The target is a DUF433 domain-containing protein from Tardiphaga sp.

Target sequence: MTSVVVRNPEVLGGRPVFRGTRVPVEVLFENLEHGMSIDEIIESYPGLCREDVIACLEEASGSLKAAAL

Starting minibinder: LDLDKVEFESEEEKRRVKRVTAGVSSEAIAEFLRELITLMPGFAEEVREAIREIAAGRSERSSRKLLAQLRILARFIEIRRALRQ

Computed backbone of the complex, before any changes:
């Protein structure tokens, strides 16, 4: 669990959100699936910052560190 | 996760995902998907089962949720490479 991702039962039923926001982390990944850039995503969601998005991606990719990146 | 056992919606999509994930082991792909479903809990049961079926040597007919996560993986690798350049 990263410090940038929070799960609070009072926020969206406990779904993972970016800290300090009500933006679901799953929204990041859904938008990435559809081809949006990080900058496009940040512009679409007030309160979401580039540093937190990148930190989330780095934490989610722990297993890929060993693979070739 | 052995991508050759995944039934993609098209050969073009399969080739793209394989090209982007070249150099990423089957084990690392599976680990990434297991981490990703902790952030996307609505996908968890279907993707976890799909990974088990493929690891057991059974072919997996299109799981929309598995395919979505493989697209996310490919996109993530592209972004990581761009940030490293």
């Amino acid at each position: 669990m990263t410090s940038v991702v929070v799960r609070n039962p009072e926020v969206l039923g406990g779904r993972p959100v970016f800290r300090g926001t009500r933006v679901p982390v799953e929204v990041l990944f859904e938008n990435l699936e559809h081809g949006m850039s990080i900058d496009e995503i940040i512009e679409s969601y007030p309160g979401l910052c580039r540093e937190d998005v990148i930190a989330c991606l780095e934490e989610a990719s722990g297993s890929l560190k060993a693979a070739a990146l | 996760l052995d991508l050759d056992k995944v039934e993609f919606e098209s050969e073009e999509e399969k080739r793209r995902v394989k090209r982007v994930t070249a150099g990423v082991s089957s084990e690392a792909i599976a680990e990434f998907l297991r981490e990703l479903i902790t952030l996307m809990p609505g996908f968890a049961e279907e993707v976890r089962e799909a990974i088990r079926e493929i690891a057991a040597g059974r072919s997996e007919r299109s799981s929309r949720k598995l395919l979505a996560q493989l697209r996310i993986l490919a996109r993530f690798i592209e972004i990581r490479r761009a940030l490293r350049q």

All structures and effects on binding here are computed, based on how a structure prediction model judges the interface, and none is measured.

The first mutant combines A28T and L39A in the binder's second helix. Ala28 grazes target Ser63, Leu64 and Ala67, while Leu39 rests on target Val5, Val25 and Phe29. Against the target, this is a large predicted regression from the starting design, which remains the parent. No reliable complex emerges. Alanine probably leaves a hydrophobic patch uncovered, though threonine may also crowd position 28.

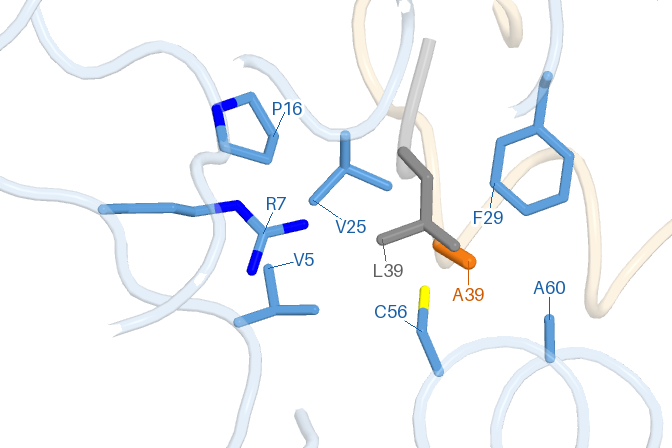
L39A overlaid on the parent's pose near target Val5, Val25 and Phe29, with the old side chain gray, the new one orange and target residues blue. The close-ups each come from a single predicted structure, whose polar contacts are dashed; a bond that most other predictions lack is treated as absent in the text.

The next mutant pairs L39Y with R80L. Leu39 covers that same patch, and Arg80, in the binder's fourth helix, hydrogen-bonds to target Ser61. Predicted binding is stronger, and this mutant becomes the parent. Tyr39 keeps the leucine's partners and adds target Ala60, Leu80 only brushes target Ser61 and Leu69, and binder Phe76 now reaches target Phe29. The broad ring plausibly covers the patch better, although the replacements share the credit.

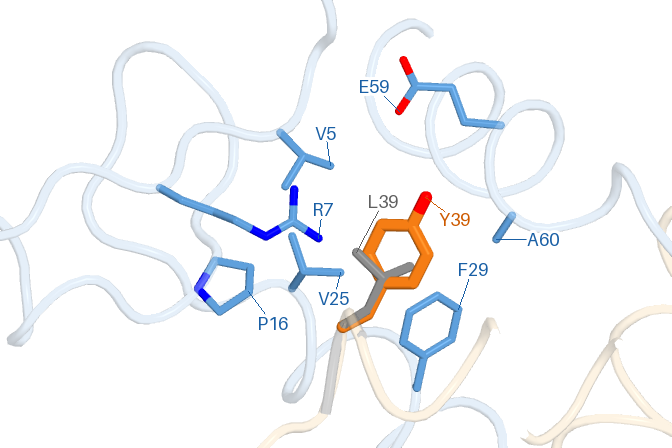
L39Y among target Val5, Val25, Phe29 and Ala60.

A28N comes with F43Y. Binder Ala28 lies lightly against target Ser63 and Ala67, and Phe43, in the loop after the second helix, just reaches target Glu30. This binder is a much weaker computed hit than the parent, and its placement is uncertain. Both mutants that enlarge Ala28 fare badly, suggesting little room there, but neither isolates that replacement.

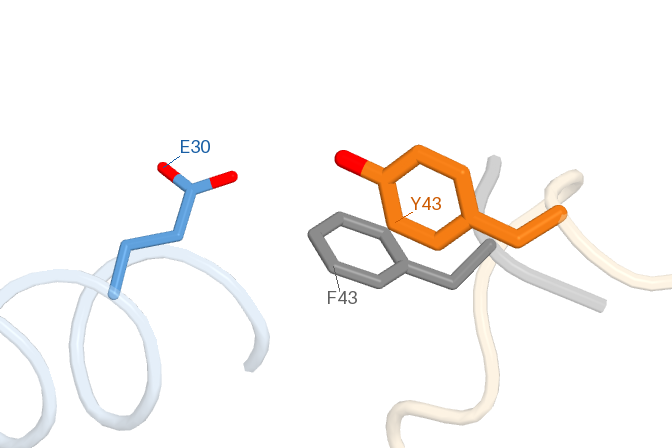
F43Y overlaid on the parent's pose beside target Glu30.

Y39R and R71I alter two binder helices. Tyr39 lies over target Val5, Val25, Phe29 and Ala60, while Arg71, in the fourth helix, forms a salt bridge with target Glu33. The pair is likely a major setback. The model finds no convincing binding mode, perhaps because a charge lands on a hydrophobic patch just as a complementary charge pair is removed.

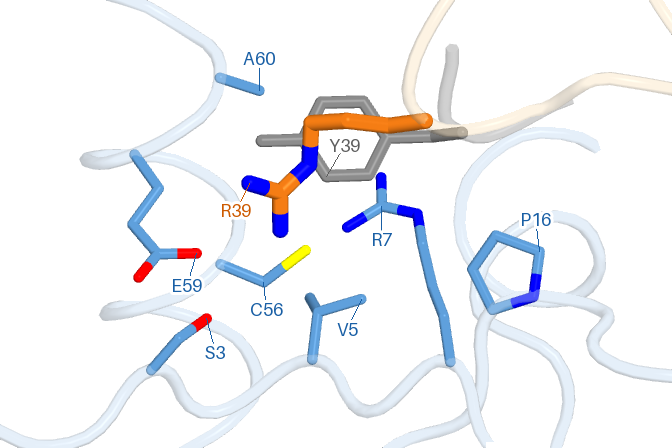
Y39R overlaid on the parent's pose near target Val5, Arg7, Glu59 and Ala60.

F32S and F76N exchange two binder rings for small polar groups. Phe32, in the second helix, touches target Leu64 and makes a backbone hydrogen bond to target Ser63. Phe76 spans target Phe29, Leu57, Ala60, Ser61 and Leu64. These replacements are expected to lower affinity sharply, and no dependable pose remains. Serine and asparagine presumably cannot supply the nonpolar surface this face needs.

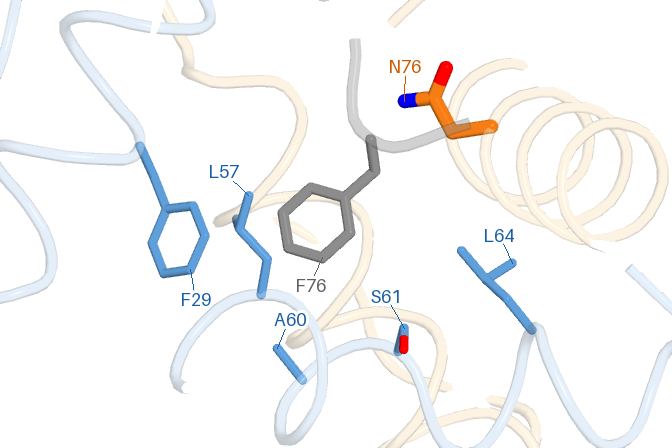
F76N overlaid on the parent's pose near target Phe29, Leu57 and Leu64.

F43Y returns, now with A44R. Binder Phe43 has only a glancing contact with target Glu30, and Ala44, in the third helix, has no lasting partner on the target. The pair is a predicted gain for binding and is carried forward. Tyr43 settles against target Glu26 and Glu30 and hydrogen-bonds to the latter, while Arg44 makes no persistent contact. A hydroxyl suits this acidic edge, though the arginine could help through long-range attraction. The result also points to A28N as the earlier liability.

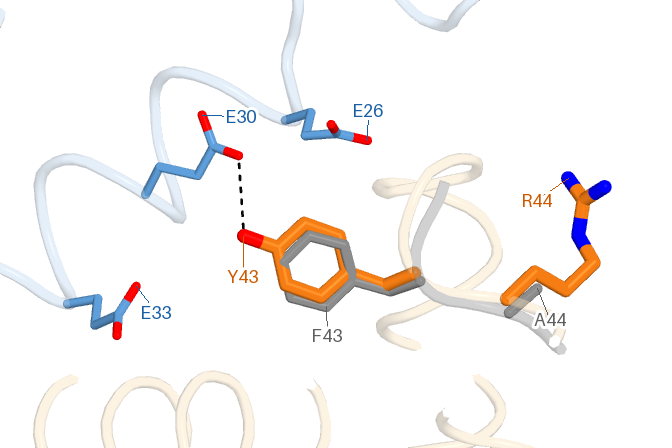
F43Y and A44R near target Glu26, Glu30 and Glu33.

Next are S63G and F76I. The binder's own Ser63 sits in a loop without consistent target contact, and Phe76 meets target Phe29, Leu57, Ala60 and Ser61. The model calls this an improvement on the parent, which it replaces. Gly63 stays clear of the target, and Ile76 keeps only target Phe29 and Leu57. Binder Leu80 gains target Leu57, while binder Ile79 loses target Leu32. A compact hydrophobe may let the helix seat differently, or glycine may ease the loop; the contacts do not settle it.

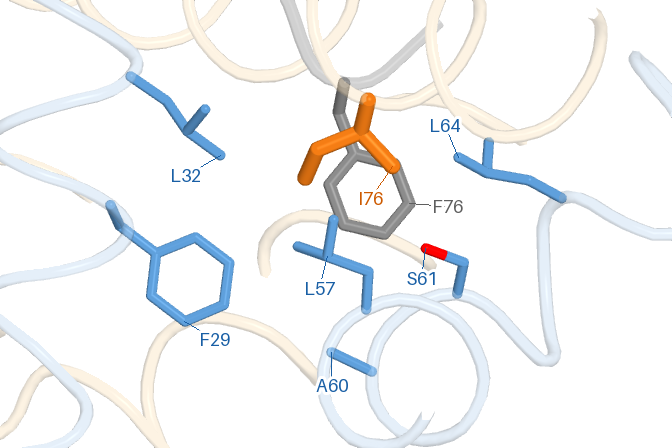
F76I near target Phe29, Leu57, Ala60 and Ser61.

V24I is combined with I76Y. Val24, in a binder loop, touches target Ala67 and Ala68, and Ile76 sits on target Phe29 and Leu57. Modelled binding is weaker, so the parent stays. Ile24 trades target Ala67 for Leu64. Tyr76 spreads onto target Ala60, Ser61 and Leu64 and hydrogen-bonds to the backbone of Leu57 and Ser61. However, binder Arg71 loses its salt bridge, and binder Phe32 its hydrogen bond to target Ser63, which now bonds to binder Glu31. Extra bulk may buy local contacts at the cost of the overall fit.

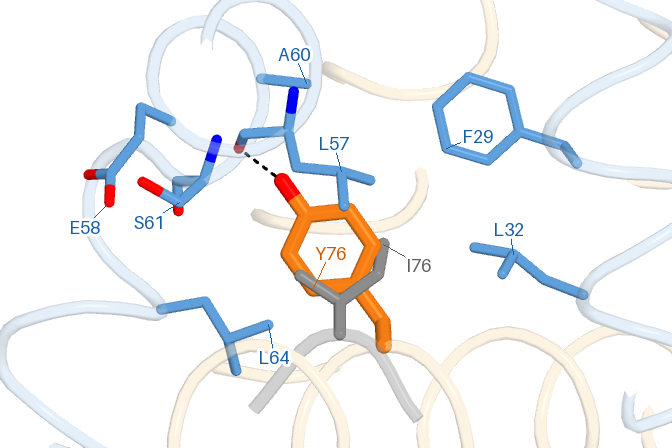
I76Y near target Phe29, Leu57, Ser61 and Leu64.

Another mutant carries P41K and L80V. Binder Pro41, just past the second helix, lies against target Pro16, and Leu80 contacts target Leu57 and Leu69. It is a far weaker predicted hit than the parent, with no trustworthy docked structure. Lysine may loosen a turn that proline holds rigid, while valine is shorter than leucine and less favorable in a helix.

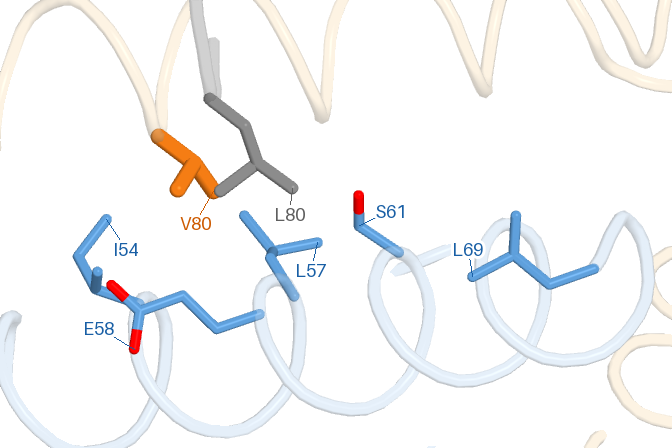
L80V near target Leu57, Ser61 and Leu69.

Y39I is paired with R81E. In the current parent, Tyr39 covers its hydrophobic patch and also hydrogen-bonds to target Glu59, while Arg81, in the fourth helix, bonds to the backbone of target Ala68. This is likely a severe setback. Ile39 retains only target Val25 and Phe29, and Glu81 has no stable partner. Binder Gly42 and Tyr43 lose target Glu26, and binder Val24 loses target Ala67. Isoleucine seems unable to span the patch, and glutamate cannot donate arginine's hydrogen bond.

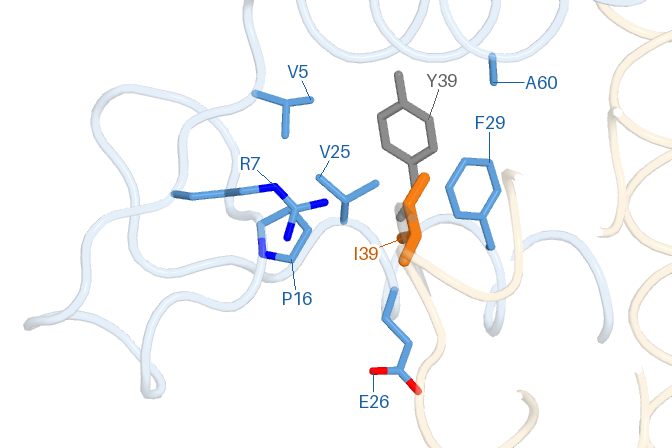
Y39I near target Val5, Val25, Phe29 and Ala60.

A68V and I79L both fall in the binder's fourth helix, where Ala68 touches target Glu33 and Ile79 meets target Ile38 and Leu57. They are expected to reduce affinity. Val68 keeps its partner, but Leu79 moves to target Leu32. Binder Phe32 gains target Ala60, while Gly42 and Tyr43 in the binder loop lose their hydrogen bonds to target Glu26 and Glu30. Even these conservative changes in shape may shift the binder enough to disturb distant contacts.

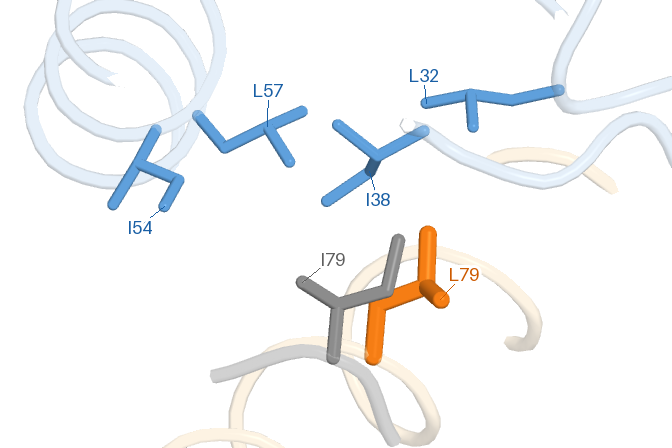
I79L among target Leu32, Ile38, Ile54 and Leu57.

Y39D and M40A alter neighbors where the binder's second helix ends. Tyr39 bridges the hydrophobic patch and target Glu59, and Met40 leans on target Glu26 and Phe29. The result is a heavy predicted loss for binding, and the complex is no longer well defined. Shortening both probably uncovers target Phe29, and aspartate would bring a negative charge near target Glu59.

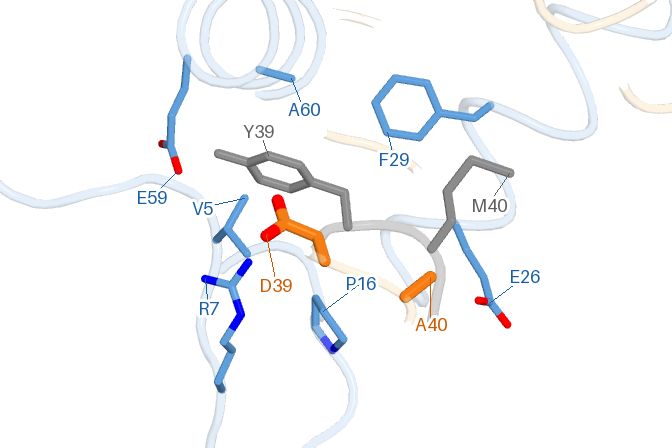
Y39D and M40A overlaid on the parent's pose near target Glu26, Phe29 and Glu59.

L36I accompanies P41M. Leu36, in the binder's second helix, contacts target Phe29, and Pro41 contacts target Pro16. The computed outcome is a steep regression from the parent, without a credible pose. Isoleucine branches close to the backbone and may fit poorly here. Both mutants lacking Pro41 fare badly, consistent with a role in shaping the turn, though each carries another replacement.

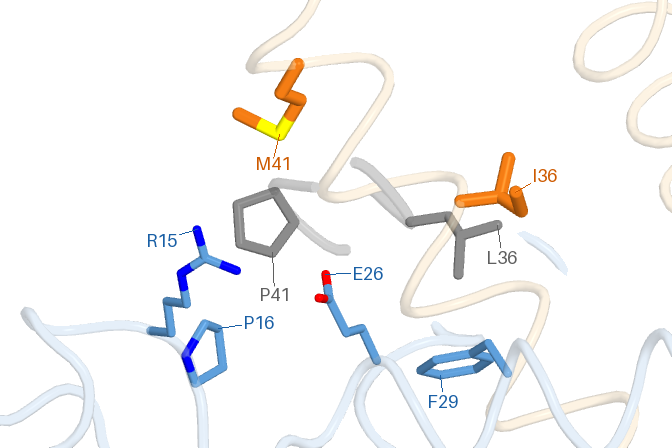
L36I and P41M overlaid on the parent's pose near target Pro16 and Phe29.

I72R and L80W lie along the binder's fourth helix. Ile72 rests on target Phe29 and Glu33, and Leu80 on target Leu57 and Leu69. Predicted binding is much weaker, and the model cannot place the binder with confidence. Although arginine could pair with target Glu33, it is probably a poor cover for Phe29. Tryptophan's rigid rings may not fit where flexible arginine and leucine both do.

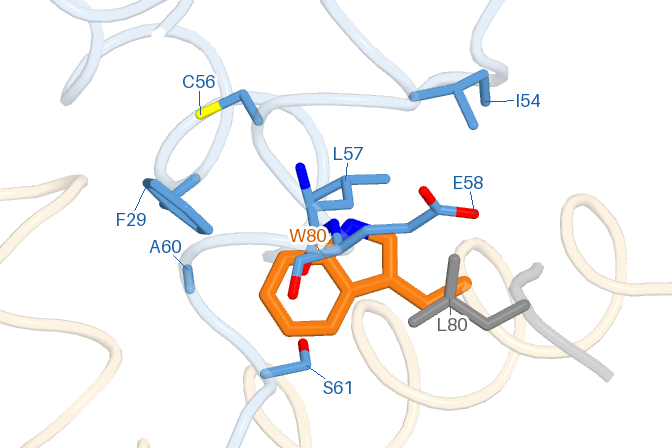
L80W overlaid on the parent's pose near target Ile54, Leu57 and Ser61.

Y43D is joined by I79V. Binder Tyr43 touches target Glu26 and hydrogen-bonds to Glu30, while Ile79 contacts target Ile38 and Leu57. This binder is a weaker modelled hit than the parent. Asp43 disengages, plausibly repelled by the glutamates, and the shorter Val79 reaches only target Ile38. Binder Tyr39 also loses target Glu59, and binder Gly42 its bond to target Glu26. New contacts from binder Phe32 and Arg75 apparently do not compensate.

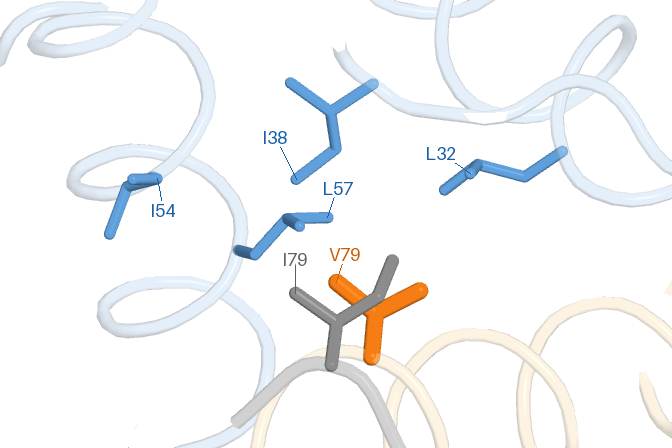
I79V among target Leu32, Ile38, Ile54 and Leu57.

Y39I appears again, with R84A. Binder Tyr39 spans target Val5, Val25, Phe29, Glu59 and Ala60, and Arg84, near the binder's C-terminus, lies against target Leu69. The pair is likely a large setback. Ile39 holds only target Phe29, and Ala84 makes no lasting contact. Binder Glu31 and Phe32 lose contacts with target Ser63, and binder Thr38 its backbone bond to target Arg7. Two poor results with different partners implicate Y39I, although both mutants also remove an arginine near the target's C-terminus.

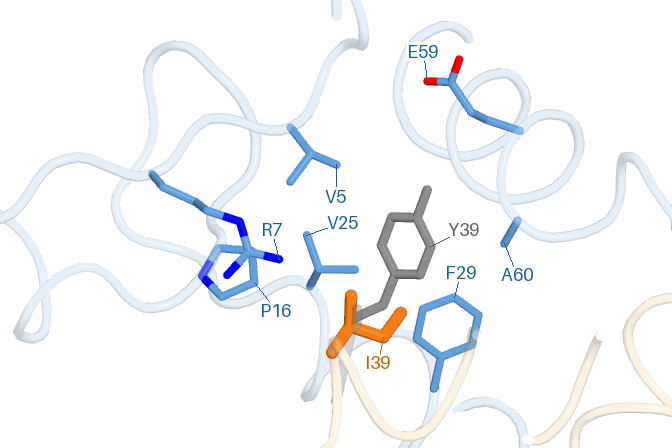
Y39I near target Val5, Val25, Phe29 and Glu59.

The best design overall carries L39Y, F43Y, A44R, S63G, F76I and R80L. It is predicted to bind far better than the starting design, with a confidently modelled interface.

Final minibinder: LDLDKVEFESEEEKRRVKRVTAGVSSEAIAEFLRELITYMPGYREEVREAIREIAAGRSERSGRKLLAQLRILARIIEILRALRQ

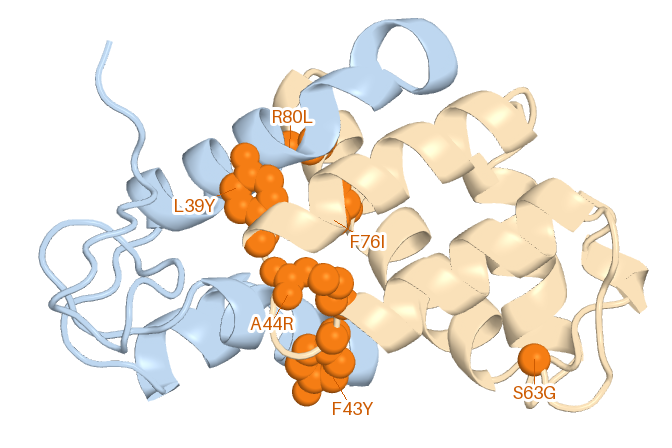
The final complex, with the target pale blue, the binder pale orange and side chains that differ from the start as orange spheres.

The predictions favor a hydrophobic center with polar partners at its edges, though paired replacements leave individual contributions uncertain. Binder Leu36, Tyr39, Met40, Ile72 and Ile76 surround target Phe29. Tyrosine suits position 39, covering the nonpolar patch while bonding to target Glu59. Medium aliphatic side chains, Ile76, Ile79 and Leu80, suit target Leu57, and binder Phe32 and Leu73 cover target Leu64. At the edges, the model favors binder Tyr43 against target Glu26 and Glu30, binder Arg71 against target Glu33, and binder Arg81 and Arg84 along the target's C-terminus.

The predictions also favor keeping binder Ala28 small and Pro41 in the turn. They argue against small, charged or beta-branched residues at 39, polar side chains in the hydrophobic center, added bulk at 76 or 80, and acidic residues facing the target's glutamates.